# Antibody Fv mutations against a bacterial toxin

The target was the toxin of a bacterial toxin-antitoxin system.

Target sequence: MRYVLDNSVLMAAYFPDEVNKPHALELLRAFSEGEVHLLAPHLLLAEAHHAVLKAVRGKRVTLEQGRAIVAALLDLGIPLSTVHDGVFELAFQYGCSGYDATYLRLAQHEGIPLLTADQRLVYQMRRGEIQVIELNRWKQG

Starting Fv, numbered sequentially along each chain: VH: EVQLVQSGAEVKKPGESLKISCKGSGYTSNRDYIGWVRQMPGKGLEWMGIIILSNSHTRYSPSFQGQVTISADKSISTAYLQWSSLKASDTAMYYCARGYFILFDFKFWGQGTLVTVSS VL: DIQMTQSPSSLSASVGDRVTITCRASQSVIDWMNWYQQKPGKAPKLLIYAAELLQSGVPSRFSGSGSGTDFTLTISSLQPEDFATYYCQQALSYPYTFGQGTKVEVK

The two are predicted to dock like this:
């Protein structure tokens, strides 16, 4: 089982009061046990660090908590890929951001689904060729 | 199934070196970490440190930094805990455990290695 | 280091009792709290992770709750095999410190 991982899934695992936290934790447990394989674009790193920074600045977590989360992200070990082309065309075709299209392009290139906690992206891609799976509907198997 | 099998009990004298082992089977993930936990006679659990198998990075509790060395040989699925010079206060049970990275700690535990250090 | 303080240090209980053990962290660990059971001469066993998630194979009479600094392990109806020592552990930041333990004894 191989998936492209969206940043929203990592944030669901780390931040307080996340509705999707149990599903995110189960996915990361499966990943850590080698039952699931995860892949992401290098963009994931920048988005994750920025999301933690915003959470600290917005007082959702303390500075000390933010530092701990960042340290854990550095040790997570998700393989990262460079996405060179196709992003602009996908973004235009589906009417999504270039950031979303970066994840979608990687999923398209690898022929594997994108896992996301973003319900709007799931709906937006519902009739497209690229499979997008909502985290709270993901089942191992 | 995941199994962690530790080396046998040790009886040592102060000043001697020691390297104990923790051999795993059934784990192949590059995100696993192997941790070490000390339990002194009649006392609770103490987190000593971990090694992350994918990159061999170690993290130690401040209480154990510089006192022990944690290492691994991935080719034989074995982690090690090592002292260069044992003290009587090192007498304890030592557990290895496999942790889920980041979110979970120690689901799978070794059987323990009793280390006795006395004159 | 984040200190973990358990209460009580020991308790006596009968089969069928509801048992509650608390754990307080010296600073917030969000919901990154684990609970372990250890019987004499045995390795610890993971019961609860992420404050409230039950580890596979653990009986449903065990439950965890709490967030921030205050956490609780509950055994809804104590069974003979539940007489053991219980440890909490924070898993937010290194070192991943354990509480001092709570011994549950037969009365």
């Amino acid at each position: 089982m191989r998936y492209v991982l969206d940043n929203s899934v990592l944030m669901a695992a780390y931040f307080p009061d996340e509705v999707n936290k149990p599903h995110a934790l189960e996915l990361l447990r499966a990943f850590s046990e080698g039952e699931v394989h995860l892949l992401a674009p290098h963009l994931l790193l920048a988005e994750a660090h920025h999301a933690v920074l915003k959470a600290v600045r917005g007082k959702r977590v303390t500075l000390e908590q933010g530092r701990a989360i960042v340290a854990a992200l550095l040790d997570l070990g998700i393989p990262l890929s460079t996405v060179h082309d196709g992003v602009f065309e996908l973004a235009f075709q589906y009417g999504c951001s270039g950031y979303d299209a970066t994840y979608l392009r990687l999923a398209q290139h690898e022929g594997i689904p994108l896992l996301t906690a973003d319900q709007r992206l799931v709906y937006q891609m519902r009739r497209g060729e690229i499979q997008v799976i909502e985290l709270n509907r993901w089942k191992q198997g | 199934e995941v199994q962690l099998v530790q080396s046998g009990a040790e009886v040592k004298k102060p000043g001697e070196s020691l390297k104990i082992s923790c051999k795993g089977s059934g784990y192949t993930s590059n995100r696993d970490y192997i941790g070490w936990v000390r339990q002194m006679p009649g006392k609770g659990l103490e987190w000593m440190g971990i090694i992350i198998l994918s990159n061999s990075h170690t993290r130690y509790s401040p209480s154990f930094q510089g006192q022990v060395t944690i290492s691994a040989d991935k080719s034989i699925s074995t982690a090690y805990l090592q002292w260069s010079s044992l003290k009587a206060s090192d007498t304890a049970m030592y557990y290895c455990a496999r942790g889920y990275f980041i979110l979970f700690d120690f689901k799978f535990w070794g059987q323990g290695t009793l280390v006795t250090v006395s004159s | 280091d984040i200190q973990m303080t358990q209460s009580p240090s020991s308790l006596s209980a009968s089969v069928g009792d509801r048992v509650t053990i608390t754990c307080r962290a010296s600073q917030s660990v969000i919901d990154w709290m684990n609970w372990y059971q250890q019987k004499p001469g045995k390795a610890p066993k993971l019961l609860i992770y992420a404050a409230e998630l039950l580890q596979s194979g653990v009986p449903s009479r065990f439950s965890g709750s709490g967030s921030g600094t205050d956490f609780t392990l509950t055994i809804s109806s104590l069974q003979p095999e539940d007489f053991a020592t219980y440890y909490c552990q924070q898993a937010l930041s290194y070192p991943y410190t354990f509480g001092q333990g709570t011994k549950v004894e037969v009365k």

All structures and binding effects described here were computed, not measured.

## 1. Light Ile30→Val

Light Ile30→Val was predicted to destabilize the complex relative to the starting design, which remained the reference. In CDR-L1, the isoleucine had rested against the toxin's Pro16 and Gln65. Valine is one carbon shorter and may have reached them less well, but the variant could not be placed reliably.

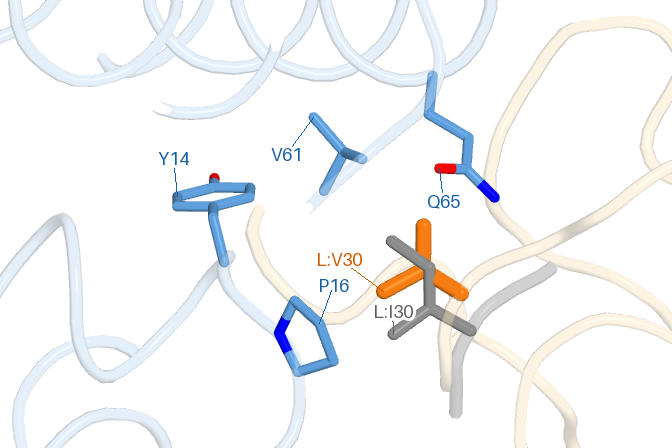
Light Ile30→Val beside toxin Pro16 and Gln65, with the old side chain in gray, the new one in orange and toxin residues in blue. Throughout, dashed lines are the polar contacts of just the one model drawn; the text follows the consensus of the predictions, so the two can differ.

## 2. Heavy Ser29→Gln + light Leu53→Asp

Heavy Ser29→Gln + light Leu53→Asp scored far below the reference and was dropped. The CDR-H1 serine had hydrogen-bonded to the backbone of toxin Ser32, while the CDR-L2 leucine only grazed toxin Leu25. With the new binding mode uncertain, neither the longer side chain nor the added charge could be singled out.

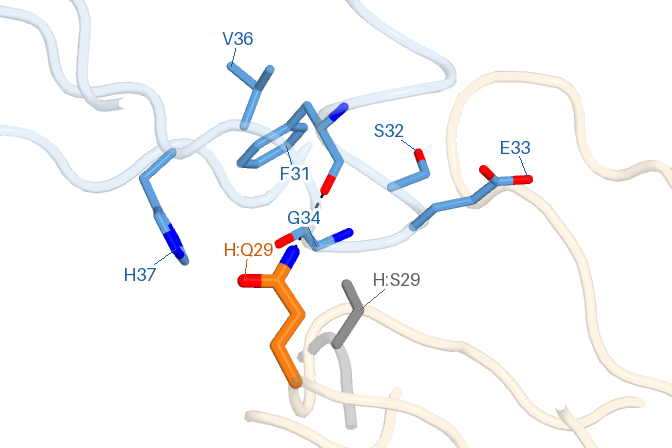
Heavy Ser29→Gln near toxin Phe31, Ser32 and Glu33.

## 3. Heavy Leu103→Ser + light Trp32→Tyr

Heavy Leu103→Ser + light Trp32→Tyr was predicted to boost binding and became the reference. In CDR-H3, serine traded leucine's contact with toxin Leu25 for a hydrogen bond to toxin Arg29. In CDR-L1, tyrosine lay against toxin Tyr14 as tryptophan had, and also hydrogen-bonded to its backbone.

Toxin Arg29 gained a salt bridge with heavy Asp105 and a contact with light Tyr49, suggesting that the smaller serine made room for it. Heavy Ile102 shifted from toxin Leu76 to Ala13, and heavy Ser29 lost its hydrogen bond.

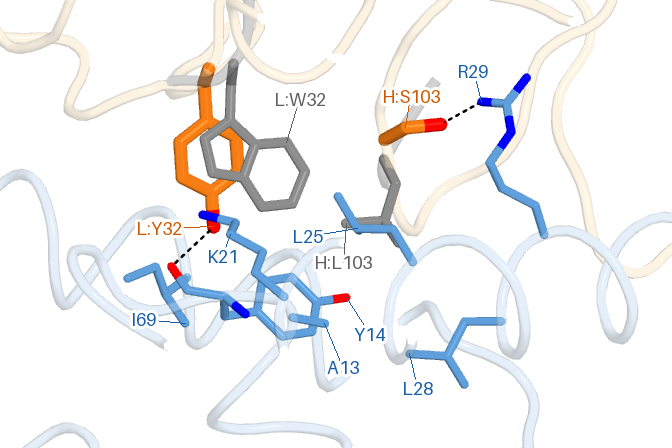
Heavy Leu103→Ser + light Trp32→Tyr with toxin Tyr14, Leu25 and Arg29.

## 4. Heavy Tyr100→Phe

Heavy Tyr100→Phe was predicted to diminish binding and was not kept. The CDR-H3 ring still lay against Arg29 and Ser32 on a toxin helix, but its contact and hydrogen bond with toxin Glu33 were gone. The tyrosine hydroxyl, a good donor for a carboxylate, probably accounted for the difference.

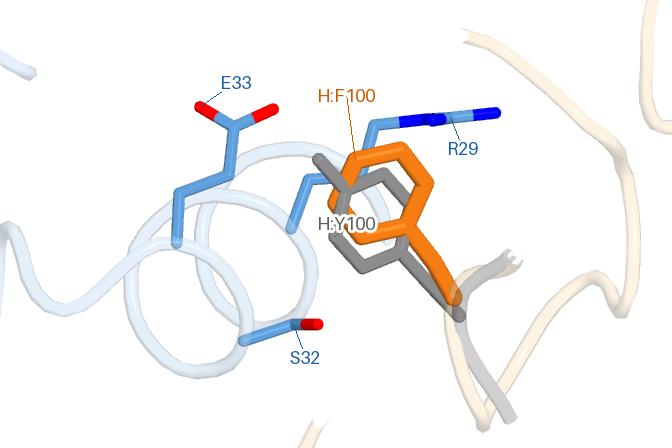
Heavy Tyr100→Phe with toxin Arg29, Ser32 and Glu33.

## 5. Heavy Tyr100→Phe + heavy Ser103→Leu

The reference stayed in place, as heavy Tyr100→Phe + heavy Ser103→Leu scored below it. Phenylalanine reached toxin Leu28 but again lost Glu33, and leucine regained toxin Leu25 at the expense of the hydrogen bond to Arg29. Light Tyr49 and light Gln55 also let go of that arginine. The added hydrophobic contacts apparently did not repay these losses.

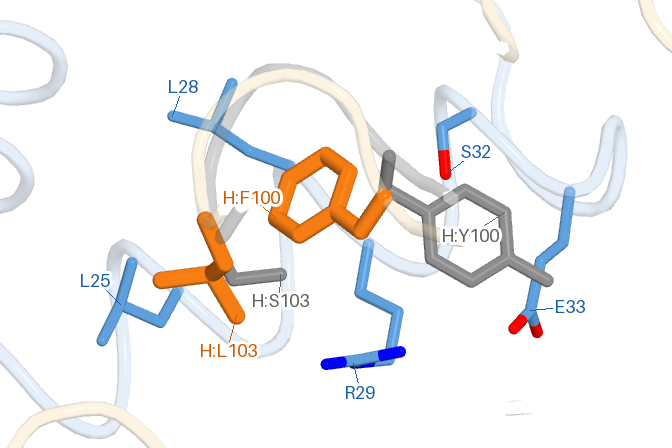
Heavy Tyr100→Phe + heavy Ser103→Leu with toxin Leu25, Leu28, Arg29 and Glu33.

## 6. Heavy Ser29→Asn + light Tyr49→Asp

Heavy Ser29→Asn + light Tyr49→Asp was predicted to destabilize the complex severely and was discarded. The serine had only skimmed toxin residues 31 to 34, whereas the framework tyrosine had supported toxin Arg29. Aspartate can pair with arginine but offers no broad ring to lie against. No dependable structure emerged to show which mutation mattered.

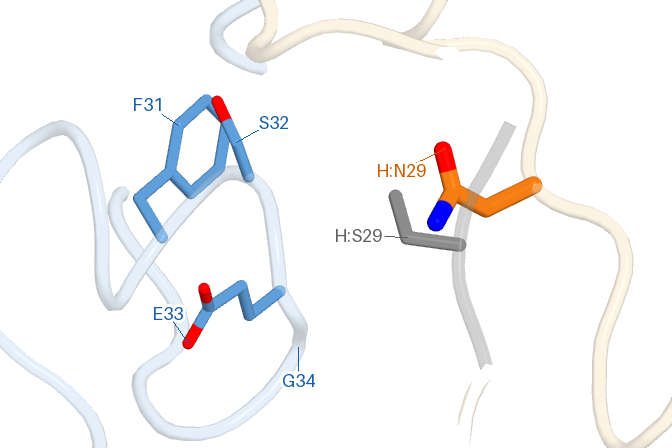
Heavy Ser29→Asn near toxin Phe31, Ser32, Glu33 and Gly34.

## 7. Light Tyr32→Arg

Light Tyr32→Arg scored about level with the reference, so tyrosine stayed. Arginine kept the contact with toxin Tyr14 and moved the backbone hydrogen bond from that residue to toxin Ala13. It also brought a positive charge near toxin Lys21, which may have offset any benefit.

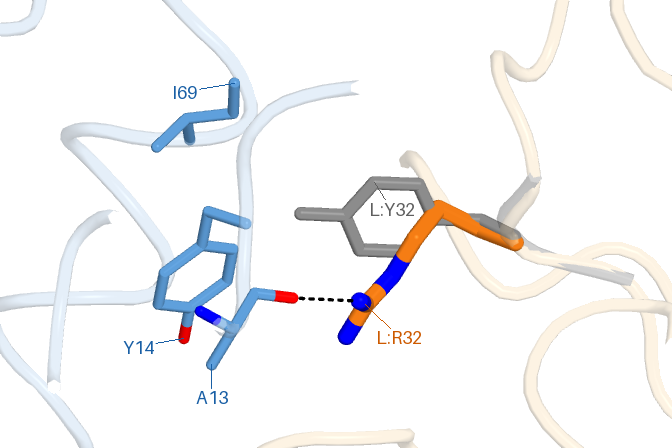
Light Tyr32→Arg with toxin Ala13 and Tyr14.

## 8. Heavy Arg31→Asn + heavy Asp32→Gln

Predicted binding hardly changed with heavy Arg31→Asn + heavy Asp32→Gln, and the CDR-H1 pair was not adopted. Asparagine kept arginine's contact with toxin Phe31 and added Ser32. Glutamine hydrogen-bonded to the backbone of toxin Ser32, which aspartate had only brushed. Heavy Ile102 meanwhile lost toxin Ala13 and Tyr14, possibly cancelling these gains.

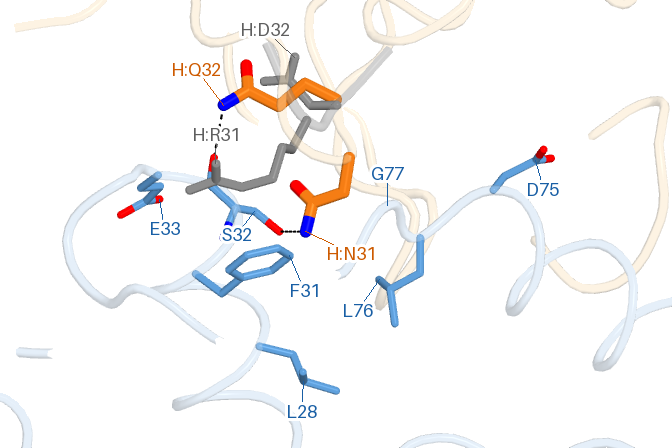
Heavy Arg31→Asn + heavy Asp32→Gln with toxin Phe31 and Ser32.

## 9. Heavy Ile52→Ser + heavy Tyr100→Phe

Heavy Ile52→Ser + heavy Tyr100→Phe scored much like the reference and did not replace it. In CDR-H2, serine gave up most of isoleucine's contact with toxin Asp75, and heavy Tyr33 now touched and hydrogen-bonded to that aspartate. Heavy Phe101 also gained toxin Ser32. These additions may have compensated for Phe100 reaching toxin Leu28 but losing Glu33, and for light Gln55 losing its bond to toxin Arg29.

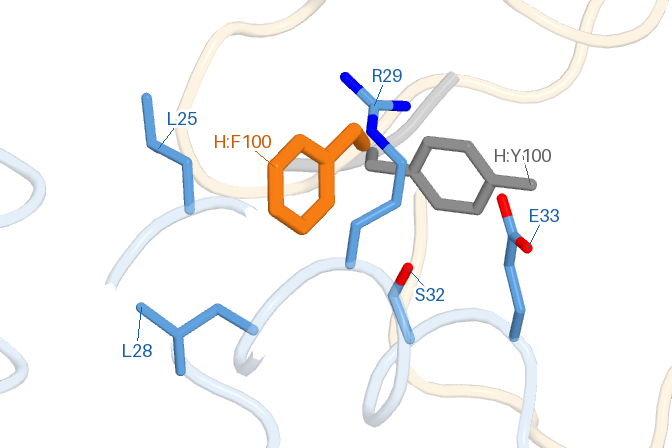
Heavy Tyr100→Phe with toxin Leu28, Arg29, Ser32 and Glu33.

## 10. Heavy Tyr100→Phe + light Leu53→Lys

Heavy Tyr100→Phe + light Leu53→Lys was predicted to diminish binding and was set aside. Lysine touched toxin Pro22 just as leucine had, while phenylalanine once more lacked the bond to toxin Glu33. Since Tyr100→Phe had also scored lower alone, it could have sufficed to explain the result.

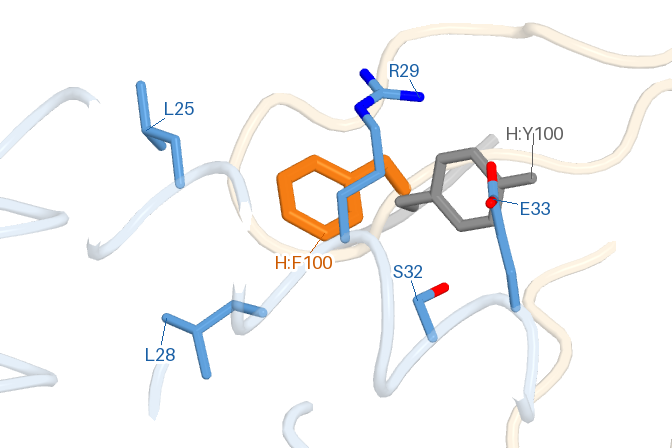
Heavy Tyr100→Phe near toxin Arg29, Ser32 and Glu33.

## 11. Heavy Ser54→Arg + light Ile30→Leu

Heavy Ser54→Arg + light Ile30→Leu was predicted to stabilize the complex, and both mutations were carried forward. The CDR-H2 serine had made no lasting contact, but arginine was long enough to hydrogen-bond to the backbone of toxin Leu74 and Asp75 and to touch Gly77. Backbone carbonyls near a helix end make good partners for its positive tip.

Leucine kept toxin Pro16 and Gln65 and added the hydrophobic Val61. Heavy Ser29 recovered its bond to toxin Ser32, and heavy Ile102 moved from toxin Ala13 back to Leu76. Either mutation, or both, could have produced the gain.

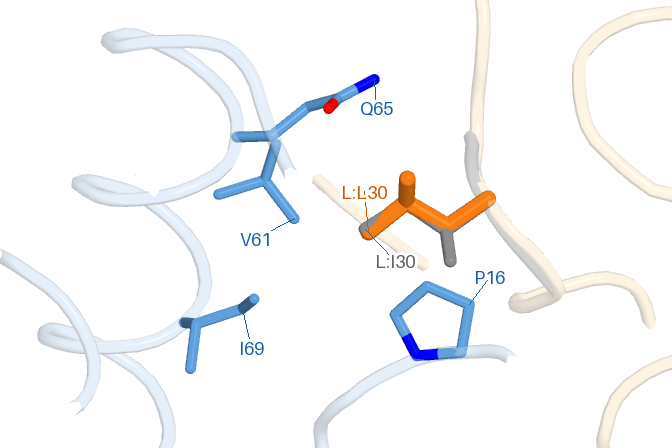
Light Ile30→Leu with toxin Pro16, Val61 and Gln65.

## 12. Heavy Asp105→Asn + light Leu30→Ser

Heavy Asp105→Asn + light Leu30→Ser scored far below the new reference and was abandoned. It removed both the CDR-H3 charge that paired with toxin Arg29 and the hydrophobic side chain against toxin Pro16, Val61 and Gln65. Either loss could have been costly, but the modelled arrangement was too uncertain to interpret.

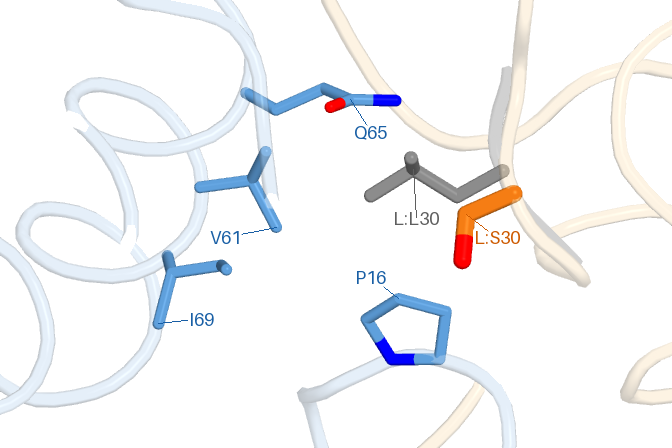
Light Leu30→Ser near toxin Pro16, Val61 and Gln65.

## 13. Heavy Thr28→Ile

Heavy Thr28→Ile left predicted binding essentially unchanged and was not retained. The CDR-H1 threonine had just grazed toxin Glu33 and Gly34, and isoleucine found no consistent partner. Contacts shifted elsewhere, including a new salt bridge between heavy Arg54 and toxin Asp75 and looser contact between light Tyr32 and toxin Tyr14, without evident net effect.

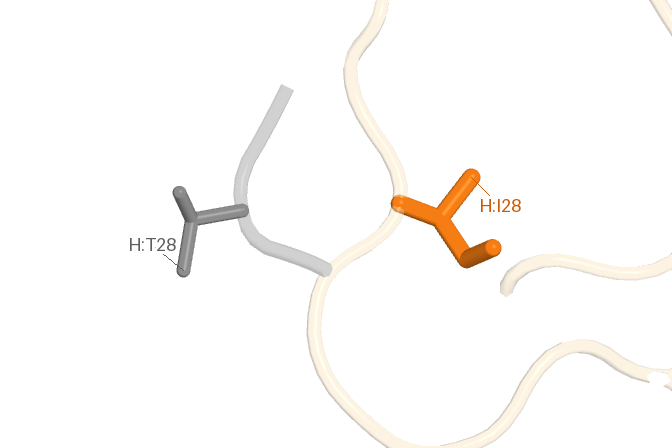
Heavy Thr28→Ile with the old binder overlaid on the new pose and no toxin residue close enough to draw.

## 14. Heavy Arg31→Lys + light Tyr94→Ser

The reference also stood after heavy Arg31→Lys + light Tyr94→Ser, which scored about the same. Lysine kept toxin Phe31 but lost arginine's contact with Pro79 and hydrogen bond to the Gly77 backbone. In CDR-L3, serine gave up tyrosine's marginal contact with toxin Asp75. These interactions seemed to contribute little.

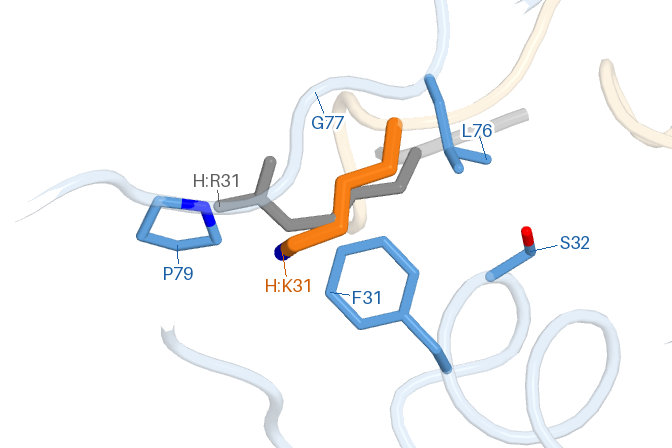
Heavy Arg31→Lys with toxin Phe31, Gly77 and Pro79.

## 15. Light Leu53→Ile

Light Leu53→Ile was predicted to be neutral for binding, and leucine was kept. Both similarly sized hydrophobic side chains rested on toxin Pro22. A new contact between heavy Ile102 and toxin Arg29 made no apparent difference.

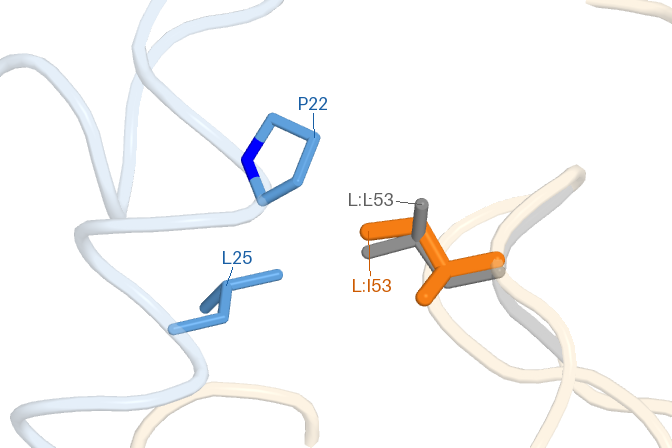
Light Leu53→Ile with toxin Pro22 and Leu25.

## 16. Light Ser93→Phe

Light Ser93→Phe scored above the reference and replaced it. The CDR-L3 serine had scarcely reached toxin Ala68, whereas the ring spread across Glu64, Gln65 and Ala68 on one helix face. Covering the alanine and the nonpolar stems of its neighbors probably supplied the gain. Heavy Ile102 also picked up toxin Arg29, while light Tyr32 lost its packing against toxin Tyr14 but kept the hydrogen bond.

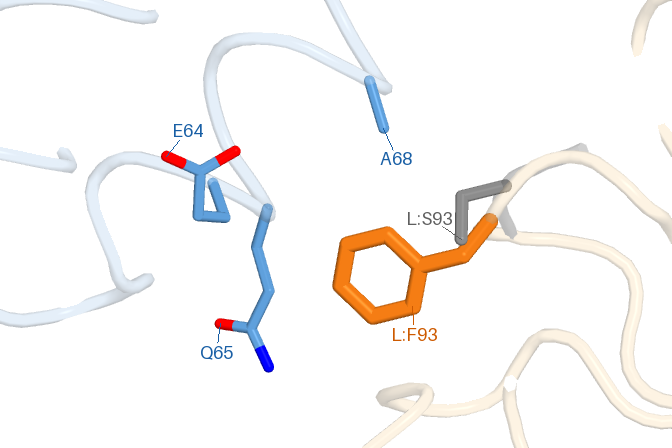
Light Ser93→Phe with toxin Glu64, Gln65 and Ala68.

## Final design and target preferences

The best design combined heavy Ser54→Arg + heavy Leu103→Ser + light Ile30→Leu + light Trp32→Tyr + light Ser93→Phe. It scored far above the start, and its interface was predicted with confidence.

Final Fv: VH: EVQLVQSGAEVKKPGESLKISCKGSGYTSNRDYIGWVRQMPGKGLEWMGIIILRNSHTRYSPSFQGQVTISADKSISTAYLQWSSLKASDTAMYYCARGYFISFDFKFWGQGTLVTVSS VL: DIQMTQSPSSLSASVGDRVTITCRASQSVLDYMNWYQQKPGKAPKLLIYAAELLQSGVPSRFSGSGSGTDFTLTISSLQPEDFATYYCQQALFYPYTFGQGTKVEVK

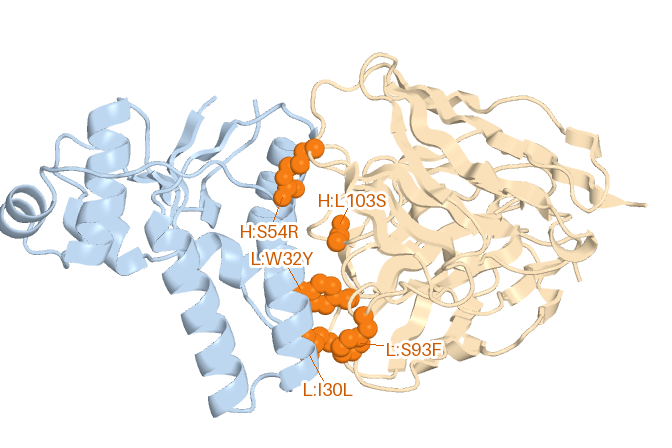
The final complex, with the toxin in pale blue, the Fv in pale orange and mutated side chains as orange spheres.

The predictions favored polar partners around toxin Arg29 and Glu33. The arginine was held by a small hydroxyl at heavy Ser103, an acid at heavy Asp105, an amide at light Gln55 and a ring at light Tyr49. The glutamate paired with heavy Tyr100 and heavy Lys107. Elsewhere, heavy Arg54 and heavy Arg59 engaged toxin Asp75, light Asp31 met toxin Lys21, and light Tyr32 bonded to the backbone of toxin Tyr14.

Sizeable hydrophobic side chains were favored at light 30, against toxin Pro16 and Val61, and at light 93, over toxin Glu64, Gln65 and Ala68. Heavy Phe101 and heavy Ile102, never varied, together covered toxin Tyr14, Leu25, Leu28 and Leu76. Heavy 28 and 31 tolerated the substitutions tried.

The predictions argued against shortening light 30 or removing the hydroxyl of heavy Tyr100 without compensation. They also suggested caution in replacing heavy Ser29, heavy Asp105 or light Tyr49, or placing an acid at light 53, although those mutations were only tested in pairs.